User: The target is a nucleotide-binding universal stress protein of the UspA family, from Nakamurella.

Target sequence: MNDPRTDVGQILVAVDGSPASLEALRHAHRMATLLGDELVAVTAWQPFRRLVLPPPTAHPQEAAEQLLAASVIEAFRGQVTPLVRTMVVEGDPADCLVKLSRDADLLVVGSRGHSGLAGAVLGSVSAHCAAHAHCSVLVVHAPPGAAAAEDAEAAVESPDPAERIVVTY

Starting nanobody, numbered sequentially along the chain: EVQLVESGGGLVQTGDSLRLSCAASGSSSSILFAAWFRQAPGKQRELVARVLPFDKTRYADFAKVRFTISRDTAKQTVYLQMSSLRPEDTAVYYCAVFIGLNLYWGQGTQVTVSS

Co-folded model of the target and the binder:
């Protein structure tokens, strides 16, 4: 049921189960709750890209749904698990997030994903979103064992409007 | 330490205007999001307006016509211009800002609108 308030914004958060994406989900929830915005957590899935033997027992979509559900539980462990609108989408994660960003006020992503390259400041998905999203992008680092907190740097690299912001923690 | 100072409140008459200010100090980072909330005696704190990156704004229904949120990034200051004030707008007004991923609250400024 819709909130009787009008002018509700949307915050979109990308979740792949990585520590950075879980931290992104926590921050996105905090912001959405304060601002009265709708929070949408999204996980992209792809059909099998190569032959896997023996075949996985779960369809990739079902695996993504399970990962997203488990990620919400893990992100809010020790708290009452909040109601978060979840969705899974078929396709390349970076492209899907850029498309979905057209309807969002903010896209929140982890700095690196499940398979992020060691030594890189940003993983490929977050970098692509920062360059191409249709709304502001907040990039979140994992806090446990993470590098020291960093200043937001996005405004230095992109102009207003339609620009993209990369903000790190 | 980041500190927020609200100002511009006071006692006014129905129909008057006021401009609230919220100045942030103590951080080298810019304000990412900012919002104004209000809390009348005996009521829950409620969102009035917020400004998102690149000056996108959103408002509560009661504020949509009469109030305008804005910010001056160079001064790290957020404003709430209130017009056509009514007695039901009487409340303590608080600003809240995100600098990076951290949320900060001001101490509040009282607005009292008499009939």
């Amino acid at each position: 049921m819709n909130d009787p308030r009008t002018d509700v914004g949307q915050i979109l958060v990308a979740v792949d189960g990585s520590p950075a994406s879980l931290e992104a989900l926590r921050h996105a929830h905090r912001m959405a709750t304060l601002l009265g915005d709708e929070l949408v957590a999204v996980t992209a899935w792809q059909p099998f890209r190569r032959l896997v033997l023996p075949p996985p027992t779960a369809h990739p979509q079902e695996a993504a749904e399970q990962l997203l559900a488990a990620s919400v539980i893990e992100a809010f462990r020790g708290q009452v698990t909040p109601l978060v609108r979840t969705m899974v989408v078929e396709g390349d994660p970076a492209d899907c997030l850029v498309k979905l960003s057209r309807d969002a006020d903010l896209l929140v992503v982890g700095s690196r994903g499940h398979s992020g390259l060691a030594g890189a400041v940003l993983g490929s998905v977050s970098a692509h979103c920062a360059a191409h999203a249709h709304c502001s992008v907040l990039v979140v680092h994992a806090p446990p064992g993470a590098a020291a907190a960093e200043d937001a740097e996005a405004a230095v690299e992109s102009p207003d409007p339609a620009e993209r912001i990369v903000v790190t923690y | 330490e980041v500190q927020l100072v609200e100002s511009g409140g006071g006692l006014v008459q129905t129909g008057d205007s006021l401009r609230l200010s919220c100045a942030a100090s103590g951080s080298s980072s810019s304000i990412l999001f900012a919002a104004w909330f209000r809390q009348a005696p005996g009521k829950q704190r409620e969102l009035v307006a917020r400004v998102l990156p690149f000056d996108k704004t959103r408002y509560a229904d009661f504020a949509k016509v009469r109030f305008t949120i804005s910010r001056d990034t160079a001064k790290q200051t957020v404003y709430l211009q209130m017009s056509s004030l009514r007695p039901e707008d009487t409340a303590v007004y608080y600003c809240a800002v995100f600098i990076g991923l951290n949320l900060y609250w001001g101490q509040g400024t009282q607005v009292t609108v008499s009939s």

Reply: All structures and outcomes here come from a prediction model, with no binding measurements behind them.

User: What does Leu101Ile/Leu103Pro do in the nanobody's CDR3?

Reply: Computed binding goes down sharply. Leu101 lies against target His27, Leu138 and Val140; in the shifted pose, isoleucine keeps His27 but trades the other two for Met31. Position 103 leaves target Leu34 for Arg30. Lost hydrophobic packing is a plausible cause, though either swap could be responsible.

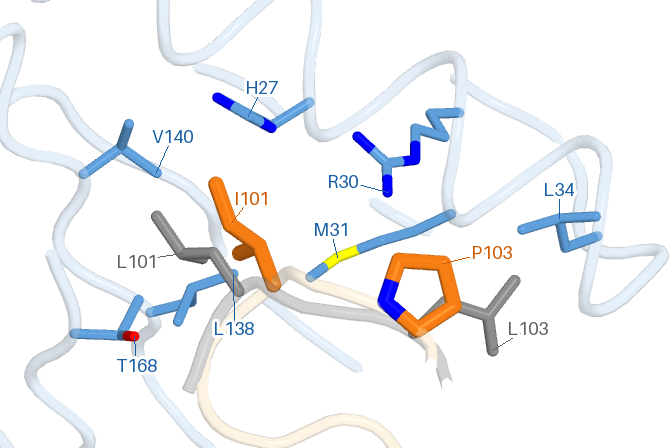
Leu101Ile/Leu103Pro near target His27, Leu34 and Leu138, with old side chains gray, new ones orange and target residues blue. The close-ups each come from a single predicted structure, whose polar contacts are dashed; the text follows the consensus of the predictions, so the two can differ.

User: How about Arg50Asp/Leu101Val, in CDR2 and CDR3?

Reply: The pair is predicted to be very damaging, and the model cannot place the nanobody reliably. Arg50 packs against target Leu35 and forms a salt bridge with Asp37, which an aspartate would probably repel. Valine also shortens the reach of position 101. The starting design remains the running best.

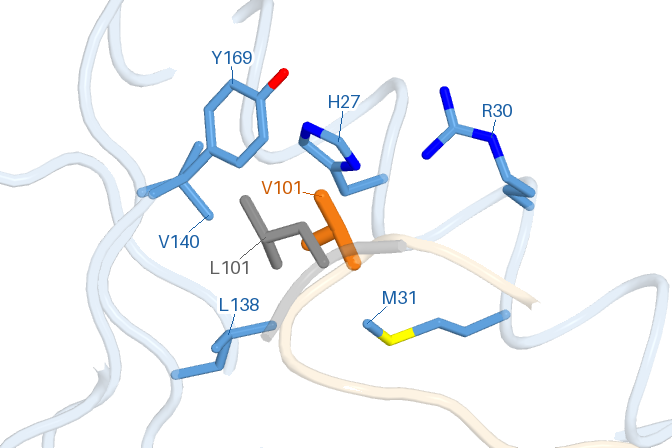
Leu101Val laid onto the earlier pose, near target His27, Leu138 and Val140.

User: What happens with Ser29Leu/Phe54Asp, in CDR1 and CDR2?

Reply: This variant is predicted to bind more tightly and becomes the running best. Neither original residue has a stable contact, whereas Leu29 meets target Ala162 and Asp54 makes a backbone hydrogen bond with target Ser136. The pose also moves, letting the nanobody's Arg58 hydrogen-bond to the backbone of target Leu35 and Gly36. The gain cannot be assigned to one swap.

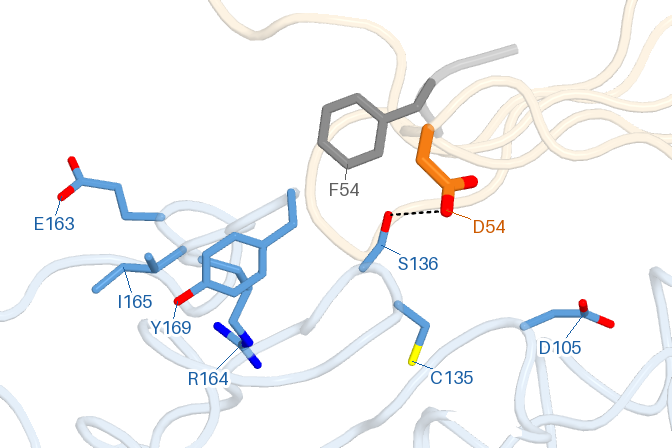
Phe54Asp beside target Cys135 and Ser136.

User: And Leu52Arg/Arg58Asn, both in CDR2?

Reply: Together they are predicted to diminish binding greatly, leaving no dependable pose. In the running best, Leu52 rests against target Asp105, while Arg58 pairs with target Asp37 and bonds to the backbone of Asp7, Leu35 and Gly36. Asparagine is short and neutral, so it probably cannot maintain that network, although Arg52 may share the blame.

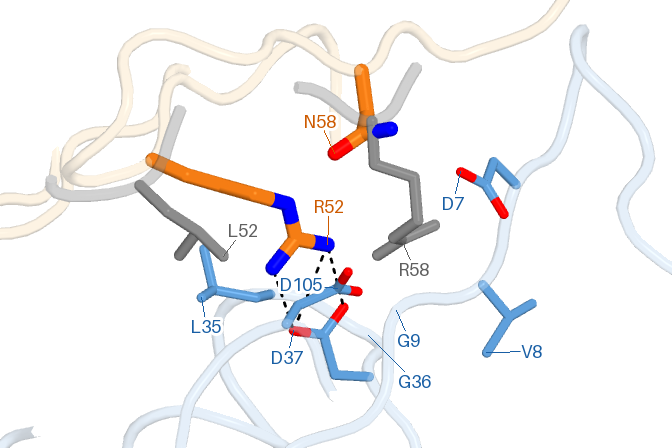
Leu52Arg/Arg58Asn among target Asp7, Asp37 and Asp105.

User: What does Leu29Ile do on its own?

Reply: It is predicted to be tolerated, with essentially no change, so Leu29 stays. Isoleucine loses the contact with target Ala162, and the backbone bond between the nanobody's Asp54 and target Ser136 disappears too. Neither contact seems essential.

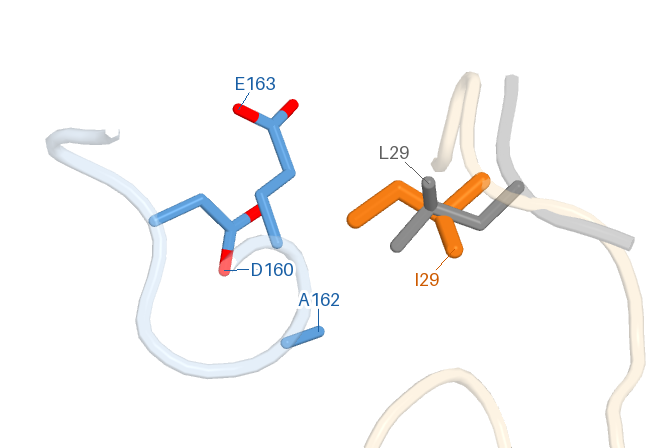
Leu29Ile near target Asp160, Ala162 and Glu163.

User: How does Leu52Arg/Pro53Leu fare?

Reply: Computed binding goes down by a large margin. Arg52 gains a salt bridge with target Asp105, but the nanobody's Arg50 loses its own as the pose shifts. Like the proline, Leu53 only grazes target Ser136, and it brushes Val167 and Tyr169 as well. The new arginine may simply compete with an existing one, though its effect is not isolated.

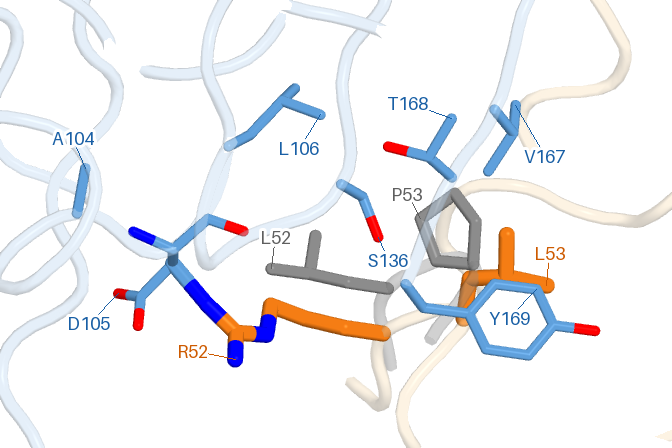
Leu52Arg/Pro53Leu near target Asp105, Ser136 and Val167.

User: What about Arg58Glu alone?

Reply: It is predicted to be severely harmful, and no reliable complex emerges. Glutamate cannot donate arginine's hydrogen bonds to the target backbone, and it brings negative charge toward target Asp7, Asp37 and Asp105. This single swap suggests that the acidic patch favors a positive partner at position 58.

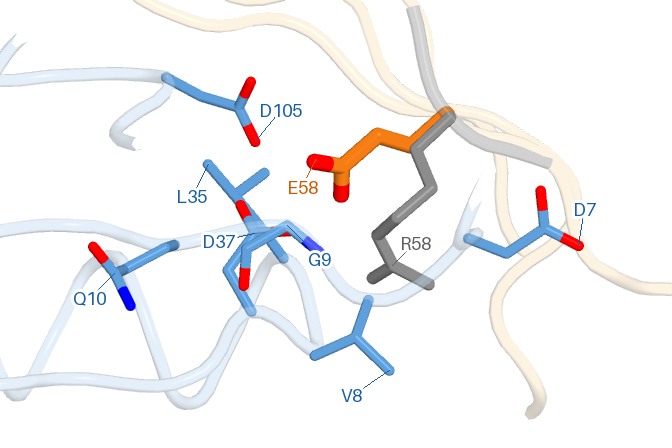
Arg58Glu laid onto the earlier pose, near target Asp7, Asp37 and Asp105.

User: What comes of Ser30Pro/Leu52Phe?

Reply: The pair is predicted to boost binding, and both swaps join the running best. Position 30, in CDR1, has no lasting contact before or after. Phe52 keeps leucine's contact with target Asp105 and extends to Leu106, while the nanobody's Phe33 and Leu47 regain target Leu35. Added hydrophobic packing may explain the gain, but proline could also help by stiffening its loop.

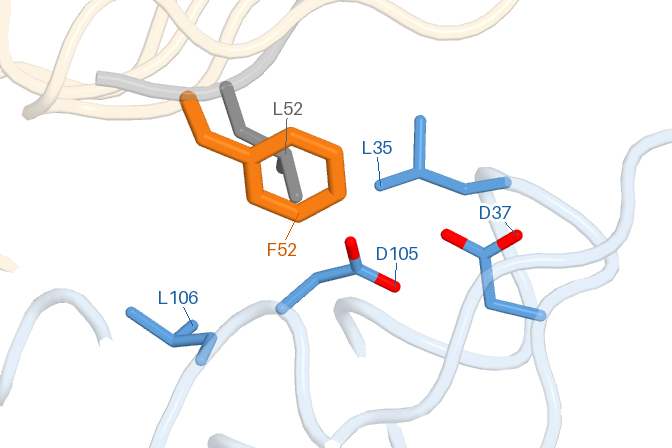
Leu52Phe near target Leu35, Asp105 and Leu106.

User: And Leu103Ile in CDR3?

Reply: This swap is predicted to be harmless but no improvement, so it is not carried forward. Both side chains sit against target Leu34, although the nanobody's Phe33 loses target Leu35 in the variant. Either aliphatic shape appears to suit this spot.

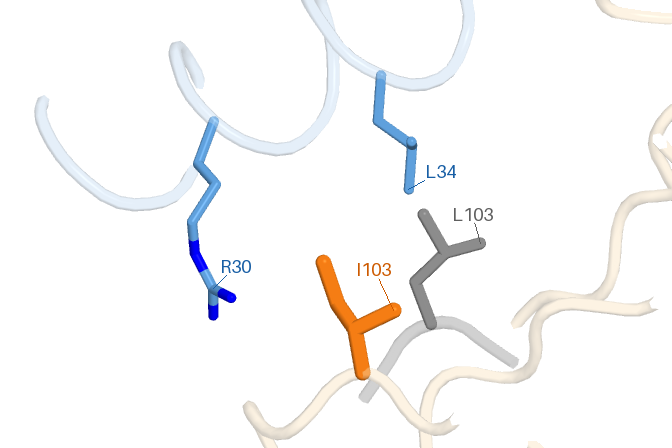
Leu103Ile beside target Arg30 and Leu34.

User: What is the effect of Arg50Gln/Arg58Met?

Reply: The variant is predicted to bind far more weakly, with no trustworthy placement. In the running best, Arg50 forms a salt bridge with target Asp37, and Arg58 now pairs with target Asp7 and Asp105. Both replacements are fairly long but uncharged, which suggests that length alone cannot satisfy these aspartates.

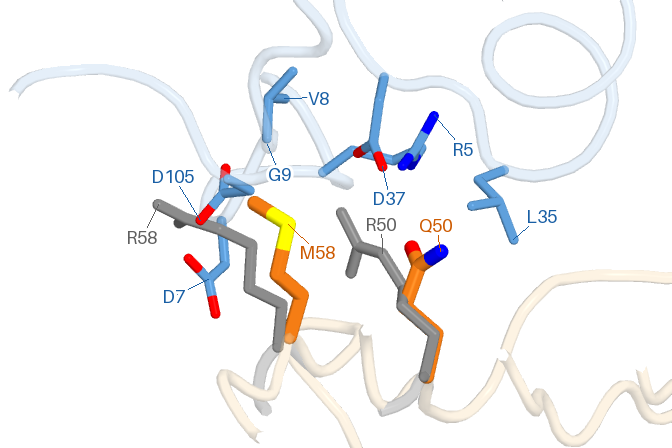
Arg50Gln/Arg58Met laid onto the earlier pose, near target Asp7, Asp37 and Asp105.

User: What if the trial is Arg58Met/Tyr59Glu?

Reply: Computed binding goes down, so the running best stands. Met58 still lies along target Asp7, Val8 and Gly9 but gives up both salt bridges. Position 59 only skims target Asp7 as either residue, though glutamate adds a like charge there. The milder loss than in the previous trial hints that retaining Arg50 helps hold the complex together.

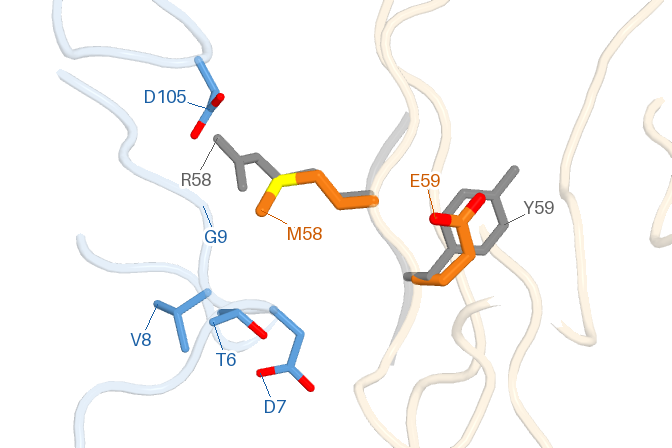
Arg58Met/Tyr59Glu near target Asp7, Val8 and Gly9.

User: How does Leu29Tyr/Phe52Val turn out?

Reply: Computed binding is about level, and neither swap is kept. Position 29 has no persistent contact with either side chain. Val52 loses target Leu106 and hardly reaches Asp105, but the pose shifts, and the nanobody's Arg50 and Lys64 gain salt bridges with target Asp105 and Asp7, respectively. These may offset the lost contacts, so a ring at 52 does not look indispensable.

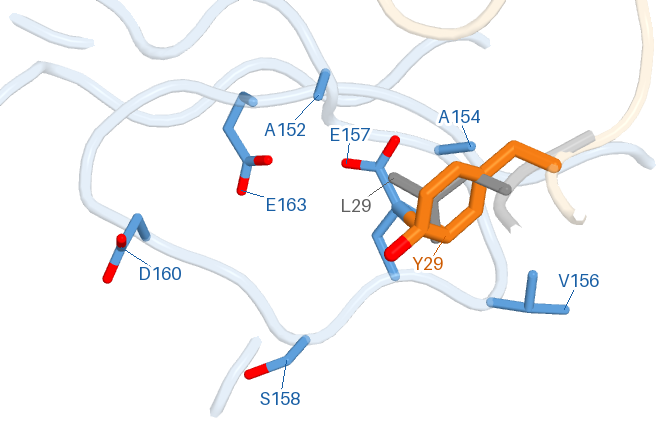
Leu29Tyr near target Val156, Asp160 and Glu163.

User: What does Pro53Ile do in CDR2?

Reply: It is predicted to be advantageous and gives a new running best. Proline contacts target Ser136, whereas isoleucine settles against Val167, a hydrophobic strand residue. As the pose adjusts, the nanobody's Leu32 gains target Leu106 and Leu138, and its Phe33 gains target Leu34. This packing seems to outweigh the loss of a couple of backbone hydrogen bonds. Leucine here accompanied a large predicted loss, but that trial also included Arg52.

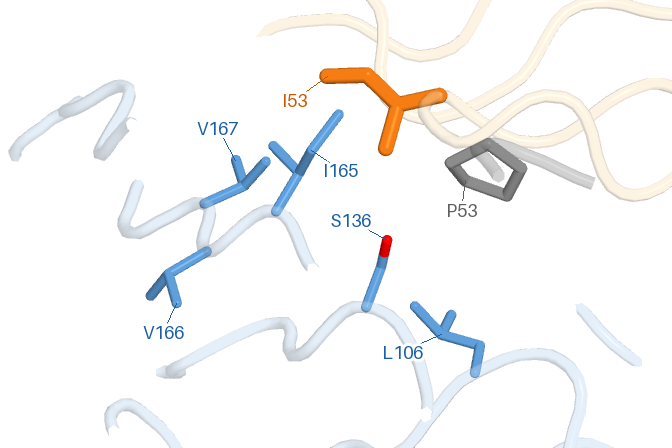
Pro53Ile near target Leu106, Ser136 and Val167.

User: And Phe98Val/Leu101Pro in CDR3?

Reply: These swaps are predicted to be highly damaging, and the model finds no convincing pose. Phe98 covers target Met31, while Leu101 touches target His27 and makes a backbone hydrogen bond with Arg30. Valine offers less surface, and proline restricts the backbone and lacks an amide hydrogen. Either could unseat the loop from this helix.

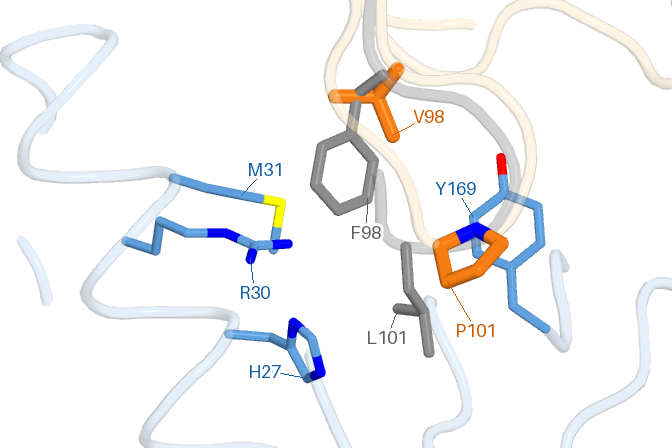
Phe98Val/Leu101Pro laid onto the earlier pose, near target His27, Arg30 and Met31.

User: What about Phe52Tyr?

Reply: Adding the hydroxyl is predicted to diminish binding, so Phe52 stays. Phenylalanine now nestles among target Ile11, Leu35, Asp105 and Leu106. Tyrosine gains a hydrogen bond with target Asp37 but loses Ile11 and Leu106, and the shifted pose pulls the nanobody's Leu32 off target Leu106 and Leu138. The new bond apparently does not repay the lost packing.

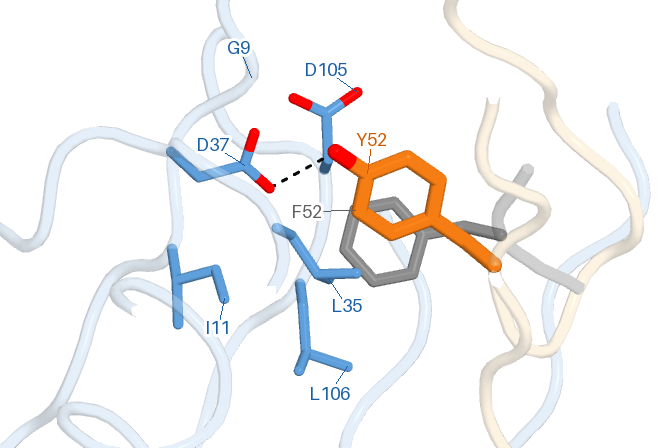
Phe52Tyr among target Ile11, Leu35, Asp37 and Leu106.

User: What happens with Arg58Glu/Ile99Val?

Reply: Computed binding goes down steeply, and the nanobody has no credible pose. Ile99, in CDR3, has no stable target contact, while Arg58 bonds to target Asp37 and the backbone of Leu35 and Gly36. The charge reversal is the likely cause, since it produced a similar predicted loss alone.

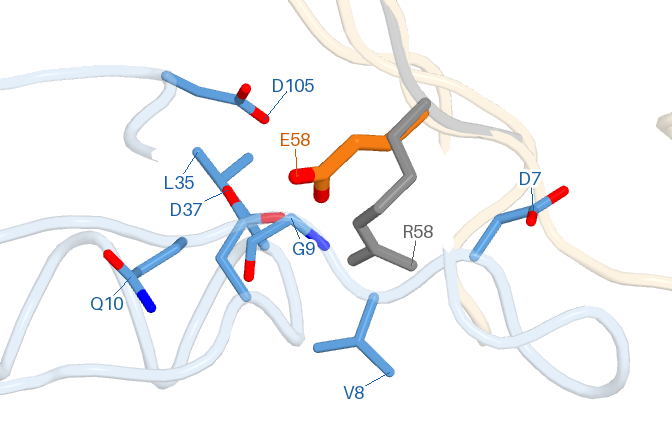
Arg58Glu laid onto the earlier pose, near target Asp7, Leu35 and Asp37.

User: Which design is best overall, and what does this target want from a binder?

Reply: The best carries Ser29Leu/Ser30Pro/Leu52Phe/Pro53Ile/Phe54Asp. It is predicted to bind far more tightly than the start, with a confidently modelled interface.

Final sequence: EVQLVESGGGLVQTGDSLRLSCAASGSSLPILFAAWFRQAPGKQRELVARVFIDDKTRYADFAKVRFTISRDTAKQTVYLQMSSLRPEDTAVYYCAVFIGLNLYWGQGTQVTVSS

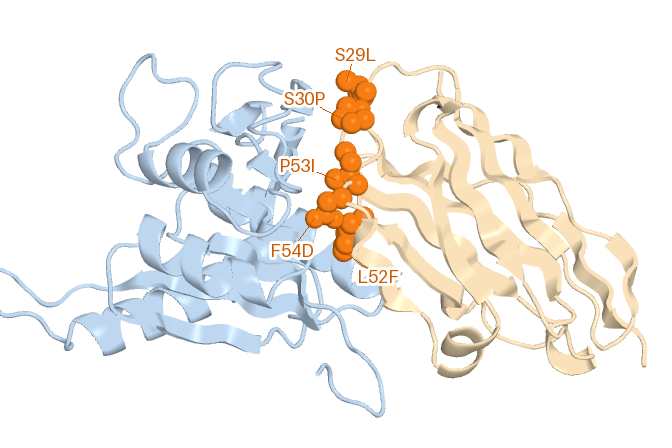
The final complex, with the target pale blue, the nanobody pale orange and side chains that differ from the start as orange spheres.

The predictions favor positive charge facing the target's Asp7, Asp37 and Asp105. The nanobody supplies it through Arg50 and Arg58, supported by Lys64. The evidence is most direct for Arg58, since Arg50 is only changed in pairs.

They also favor hydrophobic cover for the target's helix and neighboring strands. The nanobody's Phe33, Phe37, Phe98, Leu103 and Trp105 collectively cover target Met31, Leu34 and Leu35, and its Leu101 meets target His27. Its Leu32, Phe52 and Ile53 together reach target Ile11, Leu106, Leu138 and Val167. At the polar edge, its Asp54 hydrogen-bonds to target Ser136. Nanobody position 29 appears permissive, and 103 accepts isoleucine.

The predictions argue against acidic or neutral replacements for Arg50 and Arg58, and against tyrosine at 52. With less certainty, because the swaps come in pairs, they also disfavor arginine at 52, replacing Leu101, shrinking Phe98, and proline at 103.